# Side chains at the interface of a nanobody and a Serratia toxin

Our target is a toxin from Serratia: MPIYKLSVLADEDIYHIVRYTLQHFGLTQAKRYHEELIKVFELLAQNAGLGAECHWVCQDMRRFQYKKHGIYIIKQGDEVLISRVLHQSMDIEALDFPT

Our starting nanobody, numbered sequentially along its chain, is: ELQLVESGGGLVQAGGSLTVSCAASGFLIIISLVGWSRQAPGKERELVAGINFYDSTYYADTVKGRFTISRDNAKNTLYLQMNSLKPEDTAMYYCARVISFPRPTLGGADYWGQGTQVTVSG

The predicted pose of the binder on its target:
């Protein structure tokens, strides 16, 4: 079964997204959105070719858009690394993308 | 800044019970993967119990059925209720925020407190 891993920075990204959702939309919505993200990560682990190439970030990086967030992934052997989960409005040039 | 402060440790007789607490600041326990680890002298630190955003729990086989993890979201505090304590449970107990998927591990980027000593005599 293909699996995925979260980078440290992606885990922090998800925490902040969920905290924002909790604060603005309540606990039920925060749990729902977190669940949706997990399902997307599982889909990406099964099909790492989804999303668009974003070689301007790094070689072999792909970006999958889900709602307001770009999910940045790189295939590493039999696993998919979730490098970052960033709001679509963020300036990504100054950010670190773990590989 | 992130802080985890453990309390409630002490000396207890074998077969007794004890609850340890962990007050968190700088992050919300309710939306995090958090847990308890322990380290006995001369041993590696081991993950004892964990709880995630969905209230799903993990317990090490050595404590299953005797220990219960819980949290109070209003106080941002994590608990470990320890029943039927054995001398083998003697250890420093650490609260931790962990990175884990699909399984809890101690190998990710972690934040932990200074620990609280639990000593089981007898």
């Amino acid at each position: 079964m293909p699996i995925y891993k979260l980078s440290v920075l992606a885990d922090e990204d998800i925490y902040h997204i969920v905290r924002y959702t909790l604060q603005h939309f309540g606990l039920t919505q925060a749990k729902r959105y977190h669940e949706e993200l997990i399902k997307v990560f599982e889909l990406l682990a099964q099909n790492a070719g989804l999303g668009a190439e974003c070689h301007w970030v790094c070689q072999d990086m792909r970006r999958f858009q889900y709602k307001k967030h770009g999910i940045y992934i790189i295939k590493q052997g039999d696993e998919v690394l979730i490098s970052r989960v960033l709001h679509q409005s963020m300036d990504i040039e100054a950010l670190d993308f773990p590989t | 800044e992130l802080q985890l402060v453990e309390s409630g440790g002490g000396l207890v007789q074998a077969g007794g019970s004890l609850t340890v607490s962990c007050a968190a600041s700088g992050f919300l326990i309710i939306i995090s993967l958090v847990g308890w680890s322990r380290q006995a002298p001369g041993k590696e630190r081991e993950l004892v119990a964990g709880i995630n955003f969905y209230d799903s729990t993990y317990y090490a086989d050595t404590v299953k059925g005797r220990f219960t993890i819980s949290r109070d979201n209003a106080k941002n505090t994590l608990y470990l209720q320890m029943n039927s304590l054995k001398p083998e449970d003697t250890a420093m107990y650490y609260c931790a925020r962990v990175i884990s998927f699909p399984r809890p591990t101690l190998g990710g980027a972690d934040y932990w407190g200074q620990g609280t000593q639990v000593t089981v005599s007898g």

Every structure and outcome here is computed, and none has been measured in an experiment.

## CDR1 and the base of CDR3

We begin with threonine in place of the binder's Ile31, a CDR1 residue nestled against the target's Tyr15, Val18 and Arg19. With this replacement, the interface is predicted to become far weaker. The mutant cannot be placed reliably on the target, so we can only infer that threonine is too small and polar for this patch. We keep the starting design.

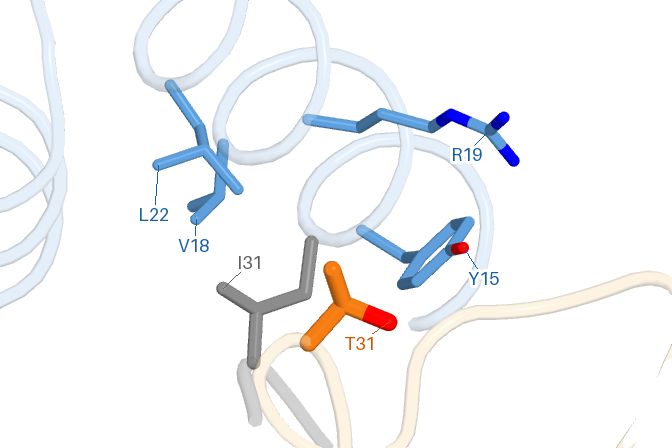
Threonine in place of Ile31, overlaid on the earlier pose, with the old side chain gray, the new one orange, and the target's Tyr15, Val18, Arg19 and Leu22 blue. Here and below, any dashes link polar atoms that lie close in one sampled model; the text goes by what most predictions agree on, which may be fewer bonds.

Next comes arginine in place of Asp110, a CDR3 residue with no consistent target contact. In the predictions, this binder outperforms the running best by a wide margin and takes its place. Arg110 rests on the target's Val8. The target's acidic Asp11 and Glu12 lie nearby, so reversing the charge probably turns repulsion into attraction.

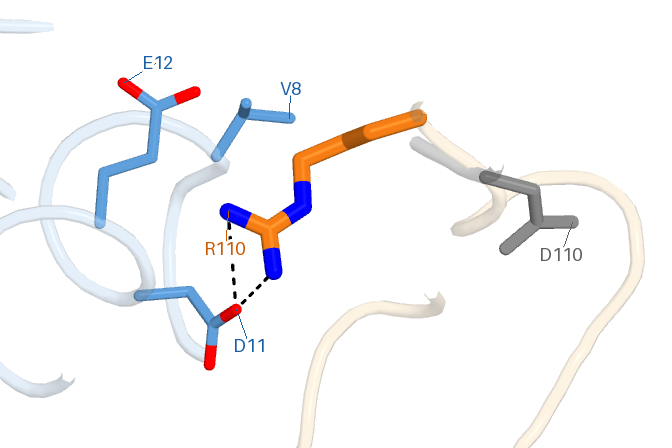
Arginine in place of Asp110, with the target's Val8, Asp11 and Glu12.

Now take asparagine in place of CDR3's Arg97, which currently leans on the target's Tyr15. Against the running best, this mutant loses heavily on predicted affinity. Asn97 makes no lasting contact, presumably because it lacks arginine's reach, and it also gives up a positive charge near the target's acids. Arg97 stays.

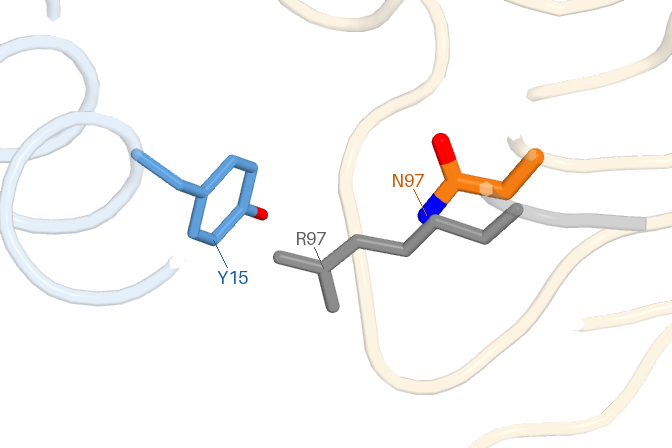
Asparagine in place of Arg97, with the target's Tyr15.

## The middle of CDR3

Here we have tyrosine in place of Ser100 and threonine in place of Phe101. The serine hydrogen-bonds to the target's Asp11 through backbone and side chain, while the phenylalanine lies against the target's Leu6, His34 and Ile38. For this binder, the pair is predicted to help binding, and both are carried forward. Tyr100 keeps the backbone bond and takes over His34 and Ile38, while Thr101 has no steady partner. The aromatic role seems to shift by one position, though we cannot credit either replacement alone.

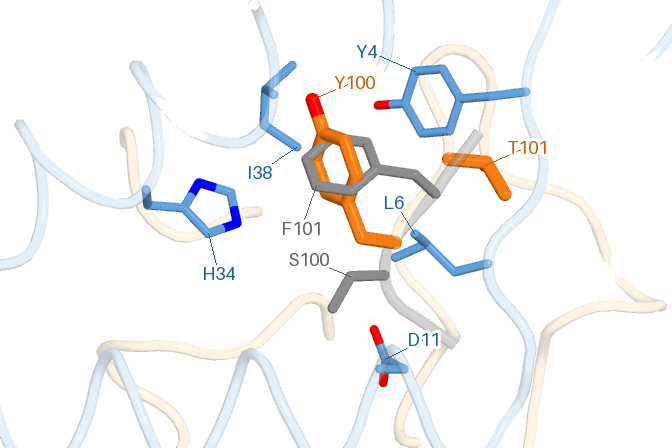
Tyrosine in place of Ser100 and threonine in place of Phe101, with the target's Tyr4, Leu6, Asp11, His34 and Ile38.

What about serine in place of that Tyr100, together with glycine in place of Pro102, which touches the target's Tyr4? We would expect this mutant to bind more weakly than the running best. Ser100 only grazes the target's Tyr4, Leu6 and Asp11, and Gly102 hardly reaches Tyr4, although the binder's Arg97 gains a salt bridge to Asp11. Lost packing and a floppier loop may both contribute. Neither replacement is kept.

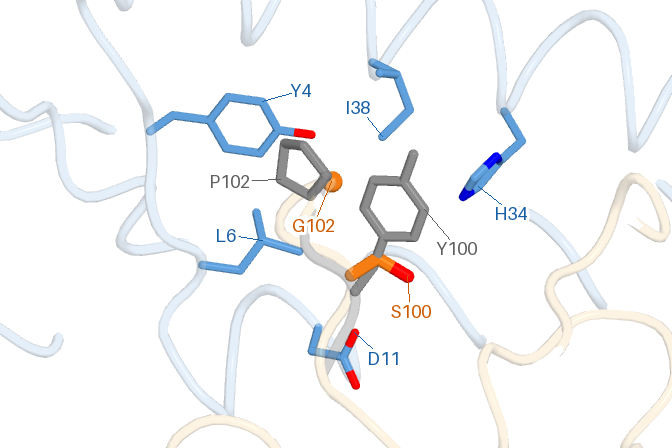
Serine in place of Tyr100 and glycine in place of Pro102, with the target's Tyr4, Leu6, Asp11, His34 and Ile38.

## Rings facing the target's helices

Consider histidine in place of Phe27 in CDR1, with tryptophan in place of Tyr54 in CDR2. Phe27 meets the target's Tyr15. Tyr54 lies along the target's Lys31, His34 and Glu35, hydrogen-bonding to His34 and the backbone of Glu35. Under these replacements, the modelled interface becomes neither stronger nor weaker, so the running best stands. His27 still meets Tyr15, and Trp54 trades the hydrogen bonds for contact with the target's Ile38. Contacts also come and go elsewhere in CDR1 and CDR3, so gains may offset losses.

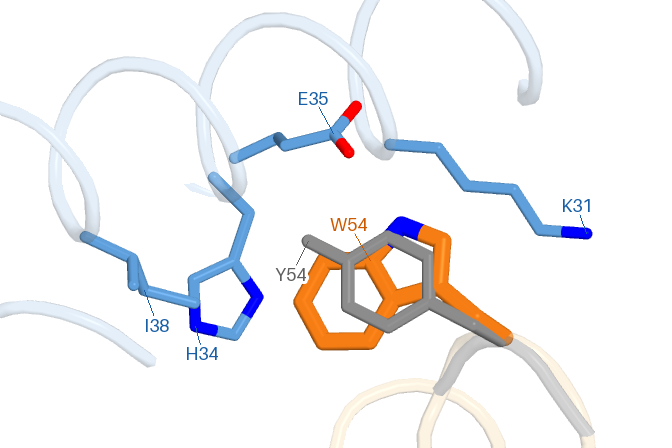
Tryptophan in place of Tyr54, with the target's Lys31, His34, Glu35 and Ile38.

Next door, we have aspartate in place of Phe53, whose ring sits among the target's Val18, Leu27, Ala30, Lys31 and His34. This binder is predicted to underperform the running best severely, and we set it aside. Asp53 hydrogen-bonds to His34 and, through its backbone, to Lys31, but the packing disappears, and the binder's Tyr54 lets go of His34. A charge is probably costly to bury in this largely nonpolar site.

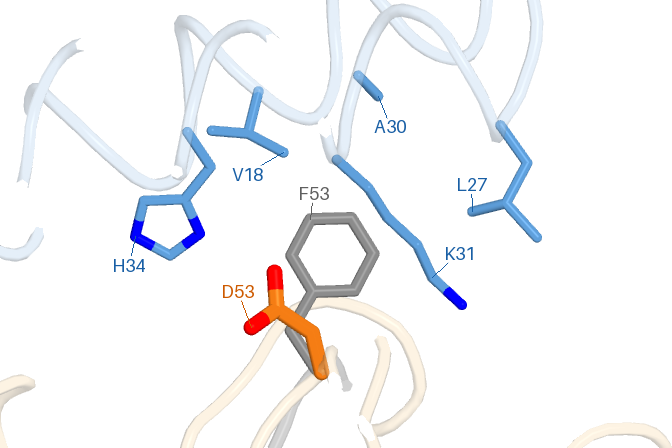
Aspartate in place of Phe53, with the target's Val18, Leu27, Ala30, Lys31 and His34.

Another mutant has glutamine in place of the same Phe53, plus tyrosine in place of CDR3's Ile99, which fits against the target's Leu6, Val8 and Asp11. Against the running best, it loses badly on computed affinity and is dropped. No trustworthy binding geometry emerges. Polarity at 53 or bulk at 99 could be responsible, but we cannot separate them.

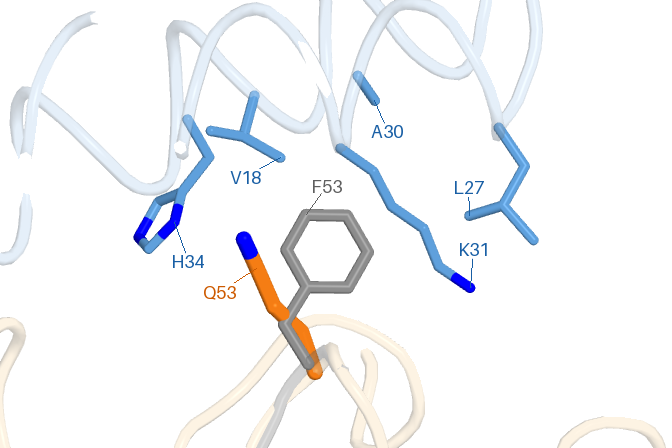
Glutamine in place of Phe53, overlaid on the earlier pose, with the target's Val18, Leu27, Ala30, Lys31 and His34.

## Along the target's first strand and helix

Back in CDR3, we put tyrosine in place of Arg110, which rests on the target's Val8. For this binder, the replacement is predicted to be binding-neutral, so arginine stays. Tyr110 keeps Val8 and hydrogen-bonds to the target's Asp11, while the binder's Arg97 loses a salt bridge to the target's Glu12. This refines our earlier reading: removing aspartate and reaching Val8 may matter more than carrying a positive charge.

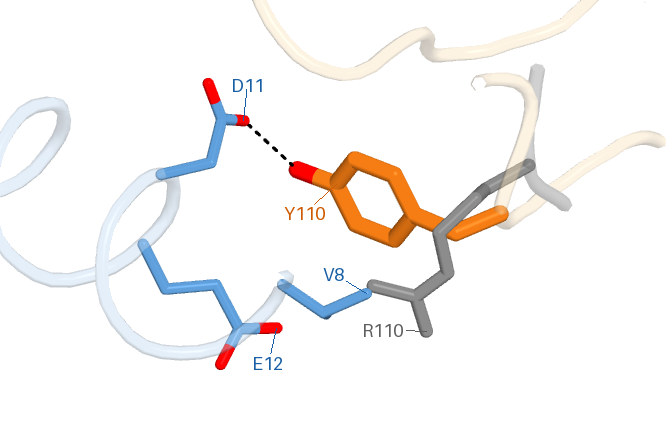
Tyrosine in place of Arg110, with the target's Val8, Asp11 and Glu12.

Now we pair phenylalanine in place of Leu28 with proline in place of Ile99. Leu28, in CDR1, touches the target's Arg19 and makes a backbone hydrogen bond to its Tyr15, while Ile99 covers the target's Leu6, Val8 and Asp11. One would expect this mutant to bind far more weakly than the running best, which we retain. Phe28 preserves leucine's contacts, but Pro99 merely brushes Asp11, and the binder's Tyr100 slides from the target's Ile38 to Ile14. That points toward proline, although this pair cannot prove it.

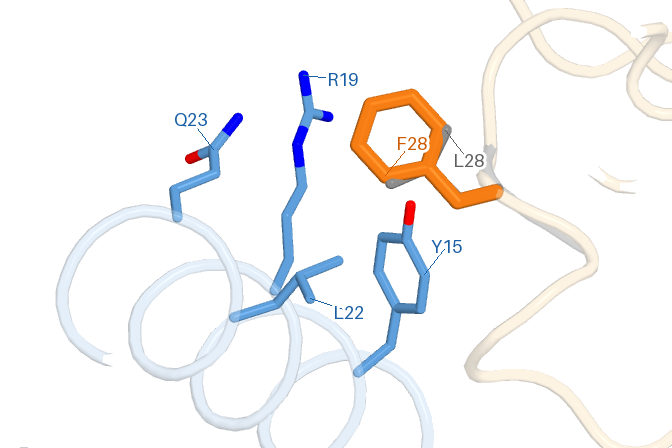
Phenylalanine in place of Leu28, with the target's Tyr15, Arg19, Leu22 and Gln23.

Then comes phenylalanine in place of CDR3's Pro102, which sits against Tyr4 on the target's strand. With this replacement, the predicted interface becomes much weaker, so proline remains. Phe102 finds no stable contact, and a new salt bridge from the binder's Arg97 to the target's Asp11 does not compensate. Proline's compact, rigid ring probably helps shape the loop.

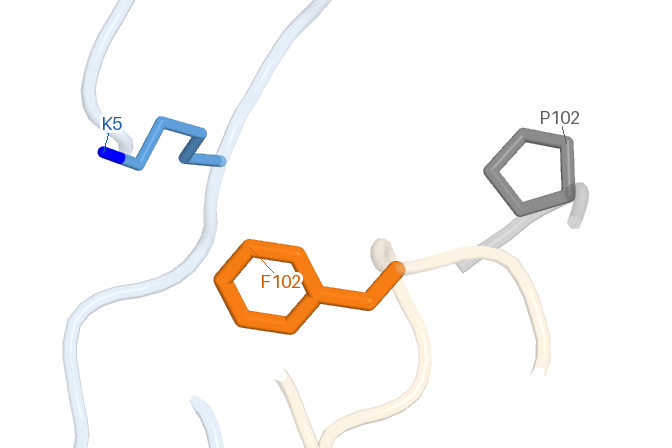
Phenylalanine in place of Pro102, with the old binder overlaid on the new pose and the target's Lys5 drawn.

## The CDR2 contact patch

We return to CDR2 with isoleucine in place of Phe53, the ring amid the target's Val18, Leu27, Ala30, Lys31 and His34. This binder is predicted to outperform the running best, and we carry it forward. Ile53 touches only Lys31 and His34, while the binder's Asp55 gains a salt bridge to Lys31. Perhaps a smaller side chain that is still hydrophobic lets the loop settle differently, since the reduced packing would not itself explain a gain.

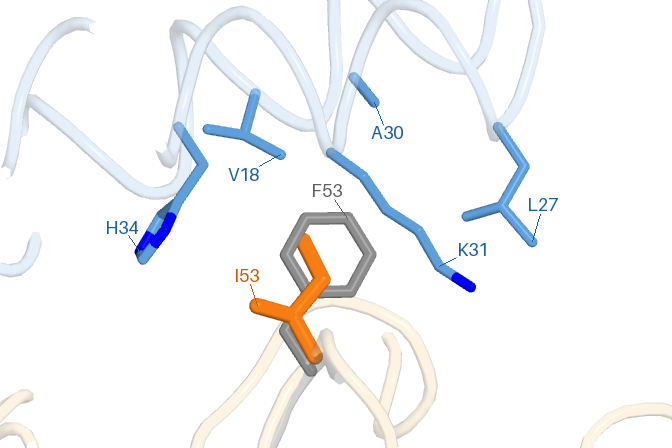
Isoleucine in place of Phe53, with the target's Val18, Leu27, Ala30, Lys31 and His34.

## Around the target's Asp11 and Tyr15

Take aspartate in place of Ile99, the CDR3 side chain covering the target's Leu6, Val8 and Asp11. Against the running best, this mutant loses by a large margin on predicted affinity and is discarded. Asp99 retains only Asp11, likely an unfavorable meeting of like charges. Other contacts rearrange too, with the binder's Tyr100 leaving the target's Ile38 and the binder's Asp55 losing its salt bridge.

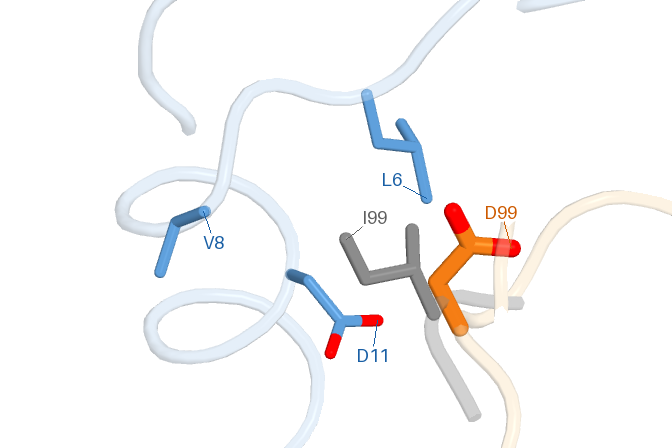
Aspartate in place of Ile99, with the target's Leu6, Val8 and Asp11.

One position along, we have isoleucine in place of Tyr100, whose ring spans the target's His34 and Ile38 while its backbone bonds to the target's Asp11. For this binder, the replacement hinders modelled binding, so tyrosine stays. Ile100 keeps the backbone bond and His34 but misses Ile38, and the binder's Asp55 again loses its bridge. Hydrophobicity alone seems insufficient without the ring's reach.

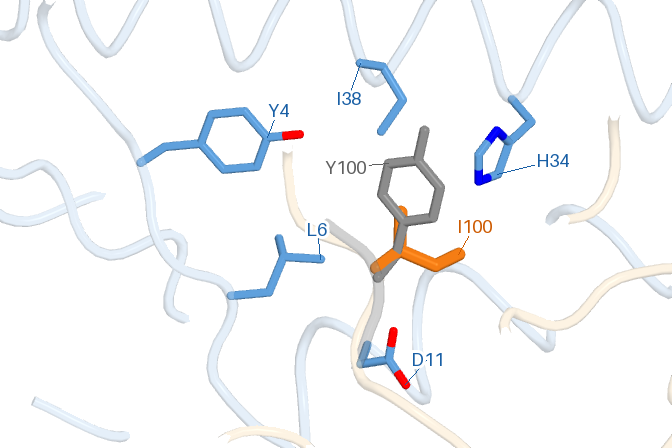
Isoleucine in place of Tyr100, with the target's Tyr4, Leu6, Asp11, His34 and Ile38.

In CDR1, consider methionine in place of Ser32, which just skims the target's Tyr15. We would expect this mutant to bind about as tightly as the running best, and it is not adopted. Met32 settles onto Tyr15, and the binder's Arg97 gains a salt bridge to the target's Asp11. These added contacts do not explain the tie.

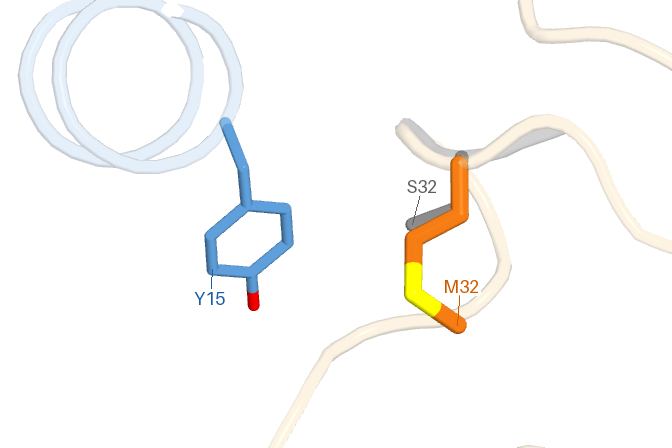
Methionine in place of Ser32, with the target's Tyr15.

Now we combine glutamine in place of Arg97 with threonine in place of Tyr100. The arginine leans on the target's Tyr15, and the tyrosine on its His34 and Ile38. Under these replacements, the interface is predicted to become far weaker, and we keep neither. Gln97 has no steady partner, Thr100 holds only the backbone bond to the target's Asp11, and the binder's Ile99 loses the target's Leu6. Both new side chains may simply be too short.

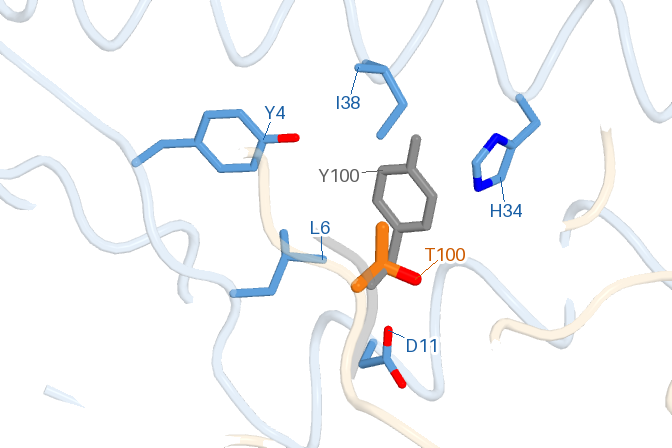
Threonine in place of Tyr100, with the target's Tyr4, Leu6, Asp11, His34 and Ile38.

Here is proline in place of Ile99 on its own, again opposite the target's Leu6, Val8 and Asp11. In the predictions, this binder greatly underperforms the running best. Pro99 scarcely reaches Asp11, probably because its ring restricts the backbone and cannot project as isoleucine does. So proline is damaging even without the replacement at 28, and Ile99 stays.

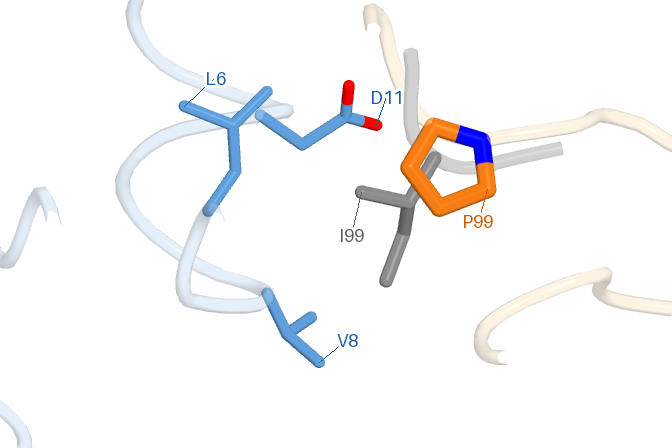
Proline in place of Ile99, with the target's Leu6, Val8 and Asp11.

## The whole interface

The best design in the series carries Ile53, Tyr100, Thr101 and Arg110, and its predicted binding is far better than the starting design's. Its interface is modelled with confidence, and there Arg110 forms salt bridges with the target's Asp11 and Glu12.

Its sequence is: ELQLVESGGGLVQAGGSLTVSCAASGFLIIISLVGWSRQAPGKERELVAGINIYDSTYYADTVKGRFTISRDNAKNTLYLQMNSLKPEDTAMYYCARVIYTPRPTLGGARYWGQGTQVTVSG

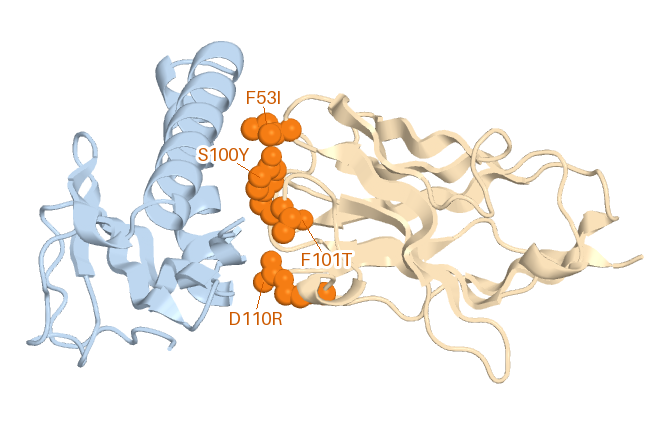
The whole final complex, with the target pale blue, the binder pale orange, and side chains that differ from the start as orange spheres.

So what does this target want from a binder? In CDR1, the predictions favor hydrophobic Ile31 against the target's Tyr15, Val18 and Arg19. In CDR2, they favor a nonpolar residue at 53, with isoleucine ahead of phenylalanine. Beside it, an aromatic ring at 54 lies along the target's helix, and Asp55 pairs with the target's Lys31.

In CDR3, they favor long, positive Arg97, isoleucine at 99 against the target's Leu6 and Val8, a ring at 100 that reaches the target's His34 and Ile38, and proline at 102. At 110, arginine and tyrosine do about equally well.

The predictions argue against aspartate at binder positions 53, 99 and 110, shorter polar residues at 31 and 97, proline at 99, and a bulky ring at 102. And as methionine at 32 shows us, added contact need not bring tighter predicted binding.